The target is the Fe-S cluster assembly protein HesB from Nocardioides plantarum.

Target sequence: MLTLTENASTIVRDITAQPEHTETAGLRIAADGDPSSFTIAPVTGAEPADLVVEQAGATVFLDEGAAEVLDDKILDAAIDDQGRVEFALAHQA

Starting nanobody (VHH), numbered sequentially along the chain: EVQLLESGGGLVQAGDSLRLSCAASGRTSSIRTMGWFRQAPGKEREFVAAIKLSKDDPYYADSVKGRFTISRDNAKNTVYLQMNSLKPEDTAIYYCAADTAIRLGIPYRESDYNYWGQGTQVTVSS

This is the structural model for those sequences.
Amino acid sequence: MLTLTENASTIVRDITAQPEHTETAGLRIAADGDPSSFTIAPVTGAEPADLVVEQAGATVFLDEGAAEVLDDKILDAAIDDQGRVEFALAHQA
Amino acid sequence: EVQLLESGGGLVQAGDSLRLSCAASGRTSSIRTMGWFRQAPGKEREFVAAIKLSKDDPYYADSVKGRFTISRDNAKNTVYLQMNSLKPEDTAIYYCAADTAIRLGIPYRESDYNYWGQGTQVTVSS
């Protein structure tokens, strides 16, 4: 199962807590048929077949392809010097 | 609201080098990855190279690794494709593209890119 670093959990909470988001909001990671590139966006809720990952108050939705590929990964995140969010993966030990 | 303008195409001989440029204008702060695709006559448009702007992190198609170099100039919102050791097989229209999505990994598919230039012709004669 995908896990999040403390930085990732904090950033996911922050970007999904925007006023226009609902209590069912989360960060959706989707493969869309390409296991080498995943789109990431805040959404108002999961799609029917999404895997839901909740950790430290952060909610992440994974489409079927992302769930399979990211099962043994750690999601990390950081803010760059222009204030933009960047995500990265590491392998679970 | 992002405009891309390619330049630097032309006619060269096999073994020559050519440098393509792509100048971005408009809402350039939204761009996360810039890339180059190419389309040879009678073929589908294919990925050539891309660079993630946050880390200047370049990626290449296998067919061009070691010969092509993608780079950028932040001050000018410009991305370059240095093409060395050109072959007749490299003959194509080269398109600059920009992706504004937040992603894990590199957007290799043409459908991943939101904005496109009009293309510049590169012709490599034998």

Nothing here was measured experimentally; structures and binding effects alike are computational predictions.

## Mutant 1: I106P

The mutation is I106P, in the binder's CDR3, and the predicted verdict is destabilizing for binding. Proline restricts the backbone and removes an amide hydrogen, but neither the starting design nor the mutant docks reliably, so contacts cannot explain the loss. The starting design remains the incumbent, the best design so far and the parent of the next mutant.

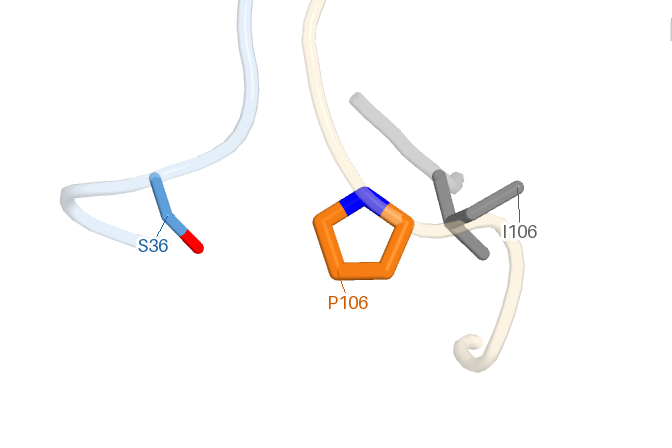
I106P with target S36, showing the old side chain in gray, the new one in orange and the target residue in blue. The close-ups each come from a single predicted structure, whose polar contacts are dashed; a bond that most other predictions lack is treated as absent in the text.

## Mutant 2: D112Q

Per the prediction, D112Q appears to compromise binding. It replaces a negative charge in CDR3 with a longer, neutral amide. With no dependable placement on the target before or after, the cause is unclear, and the mutation is dropped.

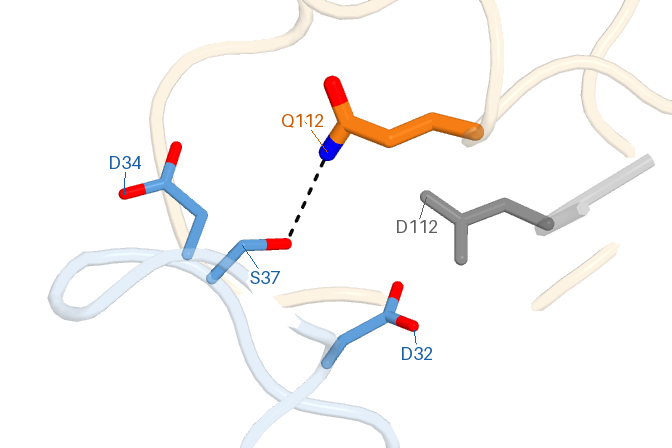
D112Q with target D32, D34 and S37.

## Mutant 3: S29T, R32T and D112I

In terms of predicted binding, combining S29T and R32T in CDR1 with D112I in CDR3 is a step backward from the incumbent. All the new side chains are beta-branched, and both a positive and a negative charge disappear. The binding mode stays unresolved, and no single mutation can be blamed. The starting design stands.

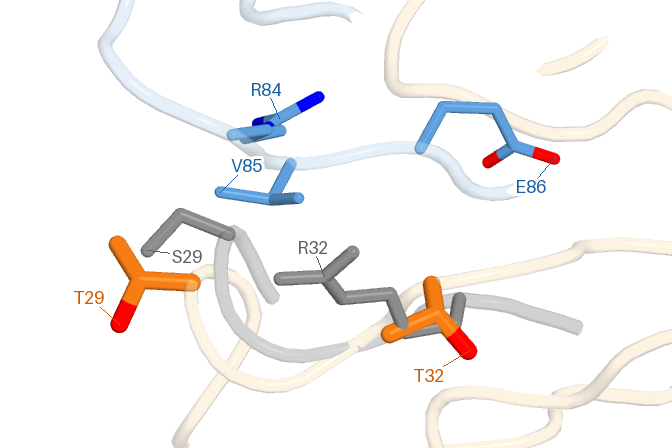
R32T and S29T with target R84, V85 and E86.

## Mutant 4: S54A, I102W and I106P

The mutations are S54A in CDR2 and I102W and I106P in CDR3, and the computed verdict is strongly stabilizing for binding. The nanobody now adopts a well-defined position on the target.

Binder W102 lies against the hydrophobic target residues I15, I40, V85 and F87. It also pairs its backbone with that of target I40 and hydrogen-bonds to the backbone of target V85. A large indole suits such a site, offering a broad nonpolar face along with a hydrogen-bond donor. Binder A54 rests against target E86, while P106 makes no lasting contact.

These contacts suggest that tryptophan is the main contributor, but it is not tested alone. I106P, unfavorable by itself in the starting design, could be either shaping the loop or merely tolerated here. All three mutations carry forward in the new incumbent.

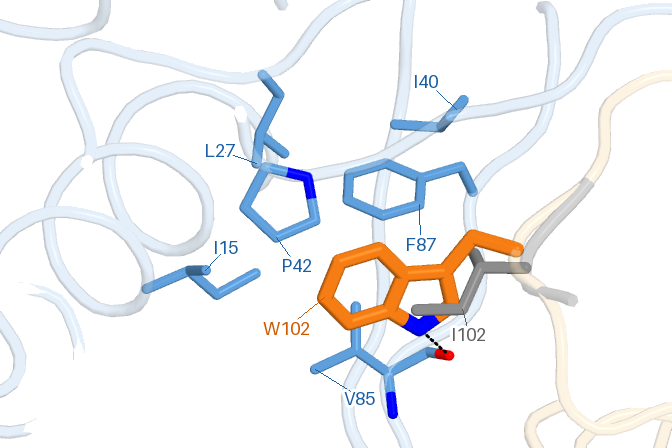
I102W with target I15, L27, I40, P42, V85 and F87.

## Mutant 5: K55M, R103Y and L104R

In the model, K55M in CDR2 together with R103Y and L104R in CDR3 appears to compromise binding severely. The mutant no longer has a reliable docking position.

In the incumbent, binder K55 forms a salt bridge with target D76 and touches A78, while binder R103 pairs with target D32. Binder L104 sits among target I29, F38, I40, L75, F87, A88 and L89, with a main-chain hydrogen bond to F38. The mutations remove the charges behind those salt bridges and introduce a charge at a hydrophobic site. Any of these could account for the loss, and none is kept.

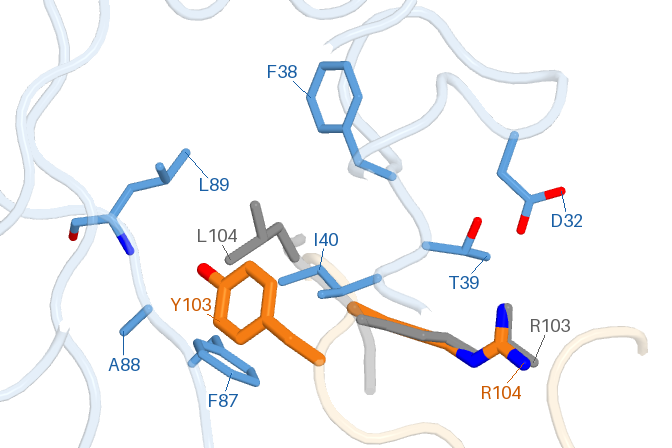
L104R and R103Y laid onto the earlier design's pose, with target D32, F38, T39, I40, F87, A88 and L89.

## Mutant 6: D112Q

For predicted binding, D112Q is neither a gain nor a loss relative to the incumbent. Binder D112 lies close to target D32, which is also negative. Glutamine removes that pairing but only grazes target D32 and S37, while binder R109 gains a salt bridge to target D34. The changes look favorable, so the contacts do not explain the flat result. The incumbent keeps D112.

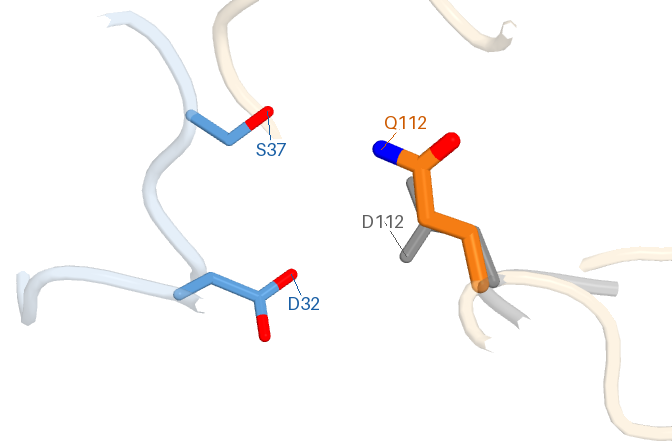
D112Q with target D32 and S37.

## Mutant 7: R32N

The mutation is R32N, in CDR1, and it is predicted to be strongly stabilizing for binding. Binder R32 only brushes target R84, V85 and E86, whereas the shorter asparagine hydrogen-bonds to the backbone of V85. A compact amide plausibly fits this strand better than a long cation near the target's own arginine.

Other contacts shift too. Binder A54 gains packing against target V85, binder D57 against target E86, and binder W102 against target P42. W102 gives up its hydrogen bond to V85, and binder L104 loses touch with target I29 and I40. The benefit may therefore come from a broader reseating as well as from the new bond. R32N joins the incumbent.

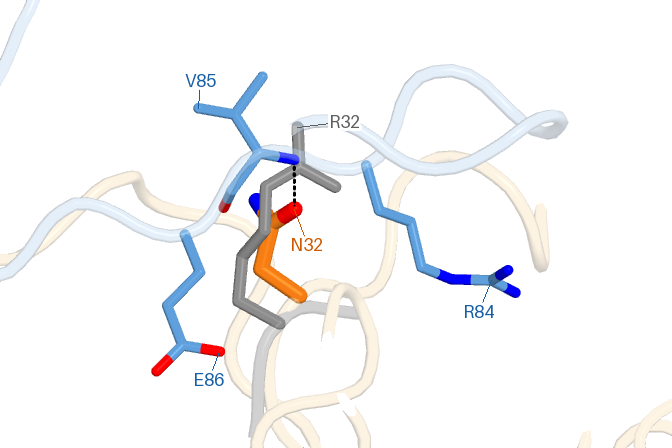
R32N with target R84, V85 and E86.

## Mutant 8: Y59F

By the calculation, Y59F in CDR2 appears to be neutral. The tyrosine makes only glancing contact with target E86, and phenylalanine, lacking the hydroxyl, has no persistent partner on the target. The hydroxyl seems to contribute little at this edge of the interface. The incumbent retains Y59.

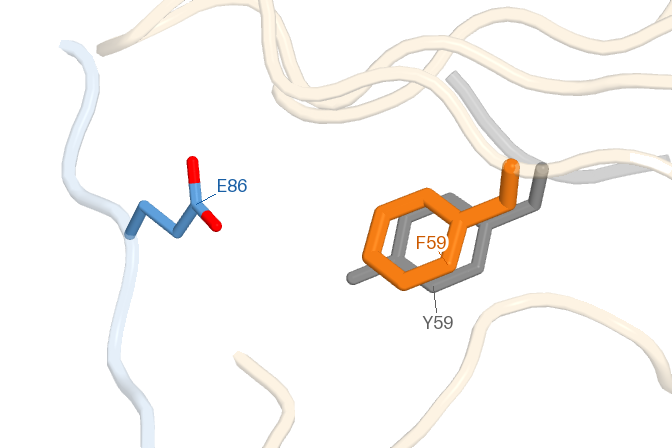
Y59F with target E86.

## Mutant 9: G105L

In terms of modelled binding, G105L in CDR3 is a large step backward. Binder G105 scarcely meets target S36, yet with leucine there the complex becomes uncertain. Glycine may provide clearance or a backbone conformation that the neighboring L104 needs, though its sparse contacts cannot establish this. G105 stays.

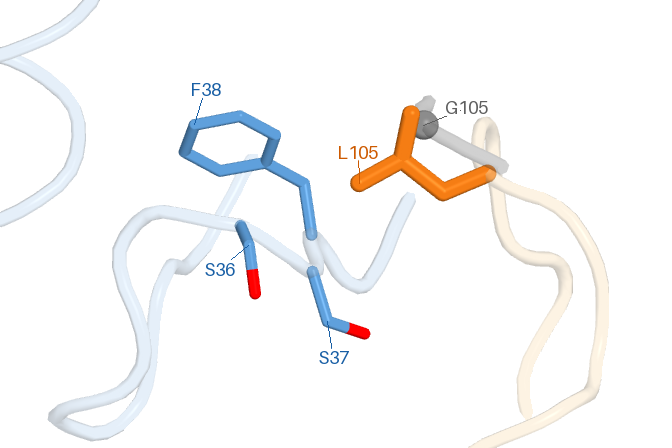
G105L with target S36, S37 and F38.

## Mutant 10: D112Q

The mutation is D112Q, now in an incumbent carrying R32N, and the predicted verdict is stabilizing for binding. Again it removes a negative charge near target D32, but this time the glutamine hydrogen-bonds to target S37. The gain comes despite binder framework residue K76 approaching the similarly charged target R84.

The same mutation is unfavorable in the starting design and neutral in mutant 6, which differs from this one only at binder position 32. One reading is that N32 seats the binder so that Q112 can reach its partner. A polar mutation can thus be worth revisiting after the interface shifts. D112Q carries forward.

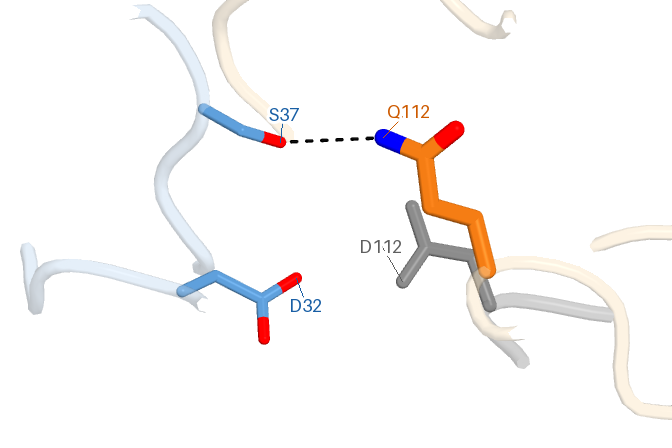
D112Q with target D32 and S37.

## Mutant 11: R109V

Per the prediction, R109V in CDR3 appears to compromise binding. Binder R109 forms salt bridges with target D32 and D34 and hydrogen-bonds to the D32 backbone and to S37. Valine has neither the reach nor the charge for this acidic loop and only skims D34.

Elsewhere, the salt bridge from binder K76 to target D80 is lost, as is the packing of binder D57 against target E86, so the cost may extend beyond the loop. R109 is retained.

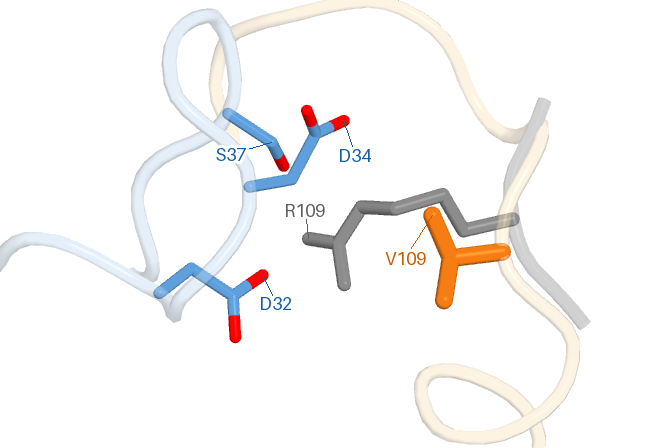
R109V with target D32, D34 and S37.

## Mutant 12: K52Y

For computed binding, K52Y in CDR2 falls far behind the incumbent. Both lysine and tyrosine lie against target E86, so the local contact does not explain the size of the drop. Binder A54 and D57 lose their packing against target V85 and E86 respectively, although binder L104 regains target I29 and I40. The rigid ring may displace CDR2, and losing a positive charge near E86 may also matter. K52 stays.

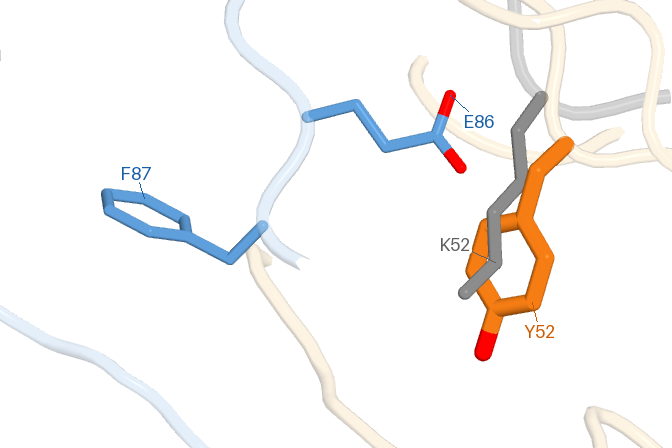
K52Y with target E86 and F87.

## Mutant 13: R103S

The mutation is R103S, in CDR3, and the modelled verdict is strongly destabilizing for binding. The salt bridge to target D32 disappears, leaving a small serine in faint contact with target F38, I40 and F87. Binder K76 also loses its contacts with target D80 and R84, while binder R72 comes near the positive R84. The charge pair with D32 probably helps to hold the binder's orientation, and R103 is kept.

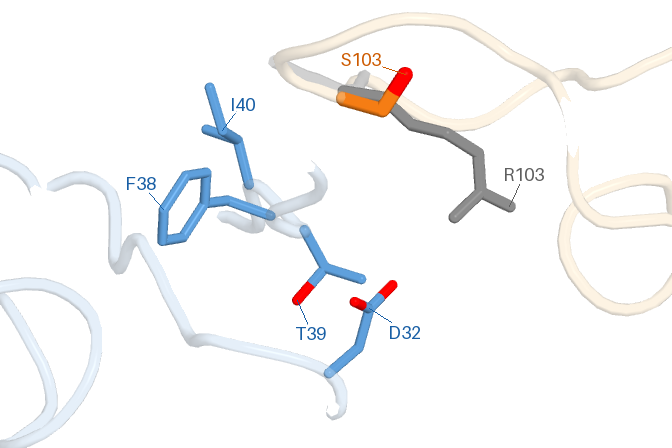
R103S with target D32, F38, T39 and I40.

## Mutant 14: I31D, W102V and Q112K

In the model, I31D in CDR1 combined with W102V and Q112K in CDR3 appears to compromise binding badly. No trustworthy placement remains.

In the incumbent, the backbone of binder I31 hydrogen-bonds to target R84, binder W102 covers target I15, I40, P42, V85 and F87, and binder Q112 bonds to target S37. Valine is probably too small to replace the indole across that patch. However, the new charges arrive with it, so the loss cannot be assigned to W102V alone. The incumbent is unchanged.

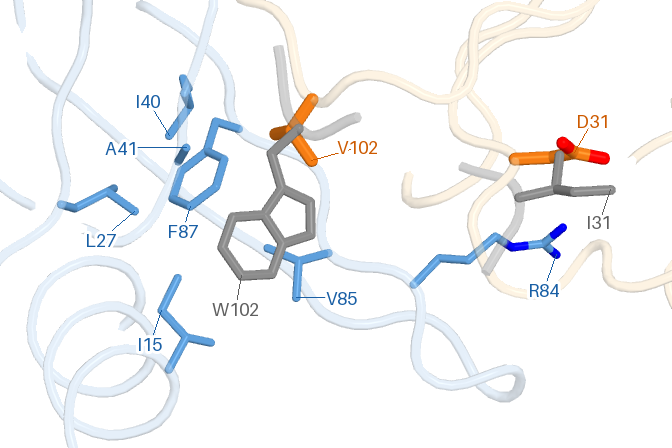
W102V and I31D with target I15, L27, I40, A41, R84, V85 and F87.

## Mutant 15: L104F

In terms of expected binding, L104F in CDR3 is a major step backward. The leucine contacts target F38, L70, L75, F87, A88 and L89. Phenylalanine keeps most of these and the main-chain bond to F38, exchanging L70 for I40.

Farther away, binder T28 loses its backbone hydrogen bond to target R84, and binder K52 and A54 lose packing against target E86 and R84 respectively. The pocket may accept the larger, flat ring only by shifting the other loops, which suggests that shape matters here as well as hydrophobicity. L104 stays.

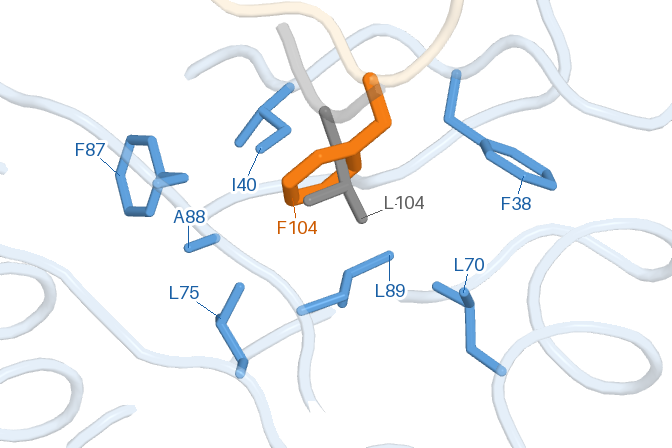
L104F with target F38, I40, L70, L75, F87, A88 and L89.

## Mutant 16: L53H

The mutation is L53H, in CDR2, and it is computed to be strongly destabilizing for binding. Leucine rests against target R84, whereas histidine hardly touches it. Binder A54 also loses target R84 and V85, and binder K55 loses target A78. Arginine has a hydrocarbon stem that can support nonpolar packing, so a polar imidazole may fit less well and loosen this stretch of CDR2. L53 is retained.

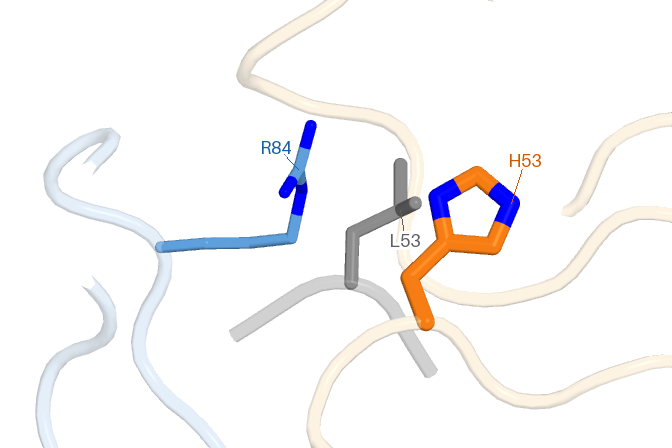
L53H with target R84.

## Mutant 17: R103Y

Per the prediction, R103Y alone appears to compromise binding severely. Tyrosine hydrogen-bonds to target D32 and S37 and lies against D32, S37, F38 and T39, but it cannot reproduce the arginine's salt bridge. Binder A54 and D57 lose packing against target V85 and E86, and binder K76 loses its bridge to target D80.

A small and a large neutral residue both fare poorly at binder position 103, which points to charge as the important feature. Broader local contact does not compensate, and the incumbent stands.

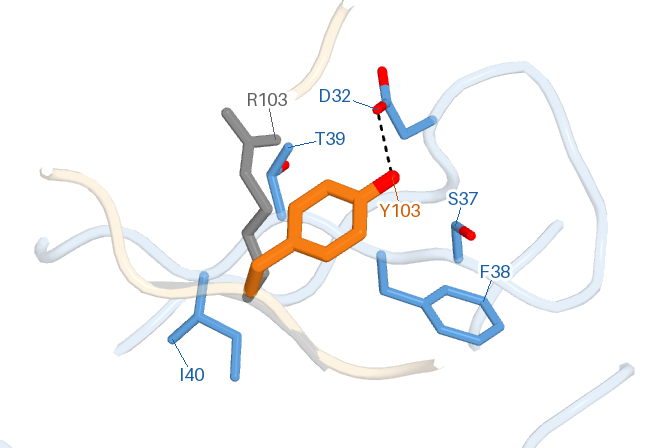
R103Y with target D32, S37, F38, T39 and I40.

## The resulting design

The best design overall is mutant 10, carrying R32N, S54A, I102W, I106P and D112Q. It has a confidently modelled interface and is predicted to bind far better than the starting nanobody.

Final sequence: EVQLLESGGGLVQAGDSLRLSCAASGRTSSINTMGWFRQAPGKEREFVAAIKLAKDDPYYADSVKGRFTISRDNAKNTVYLQMNSLKPEDTAIYYCAADTAWRLGPPYRESQYNYWGQGTQVTVSS

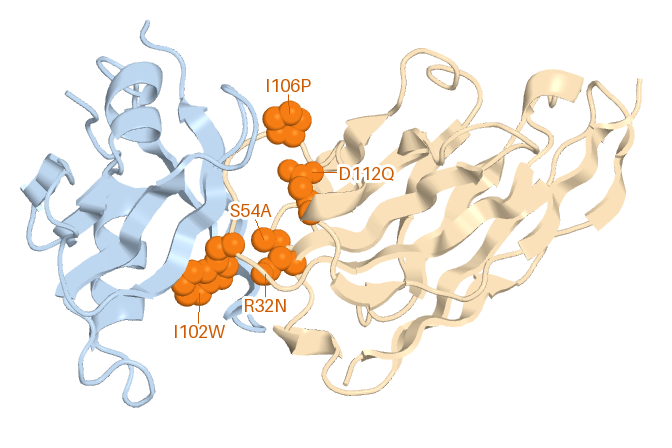
The final complex, with the target in pale blue, the binder in pale orange and side chains that differ from the start as orange spheres.

## What HesB wants from a binder

The predictions favor a CDR3 that pairs its backbone with the target strand at F38 and I40 while filling the adjacent hydrophobic surface. That means a large aromatic at binder position 102 and leucine at 104, with glycine at 105. Toward the target's acidic loop, they favor arginines at binder positions 103 and 109 and, once the binder is suitably seated, a neutral glutamine at 112 facing target S37.

Along target R84 to E86, the preferred binder has K52, a nonpolar L53 and a small A54, supported by backbone bonds from T28 and I31 and by a salt bridge from framework K76 to target D80. Asparagine is favored over arginine at binder position 32, although its bond to target V85 is not among the final modelled contacts.

The predictions argue against neutralizing binder R103 or R109, adding bulk at 104 or 105, and placing tyrosine at 52 or histidine at 53. They also favor judging each mutation across the whole interface, since a side chain can keep or extend its own contacts while the other loops lose theirs.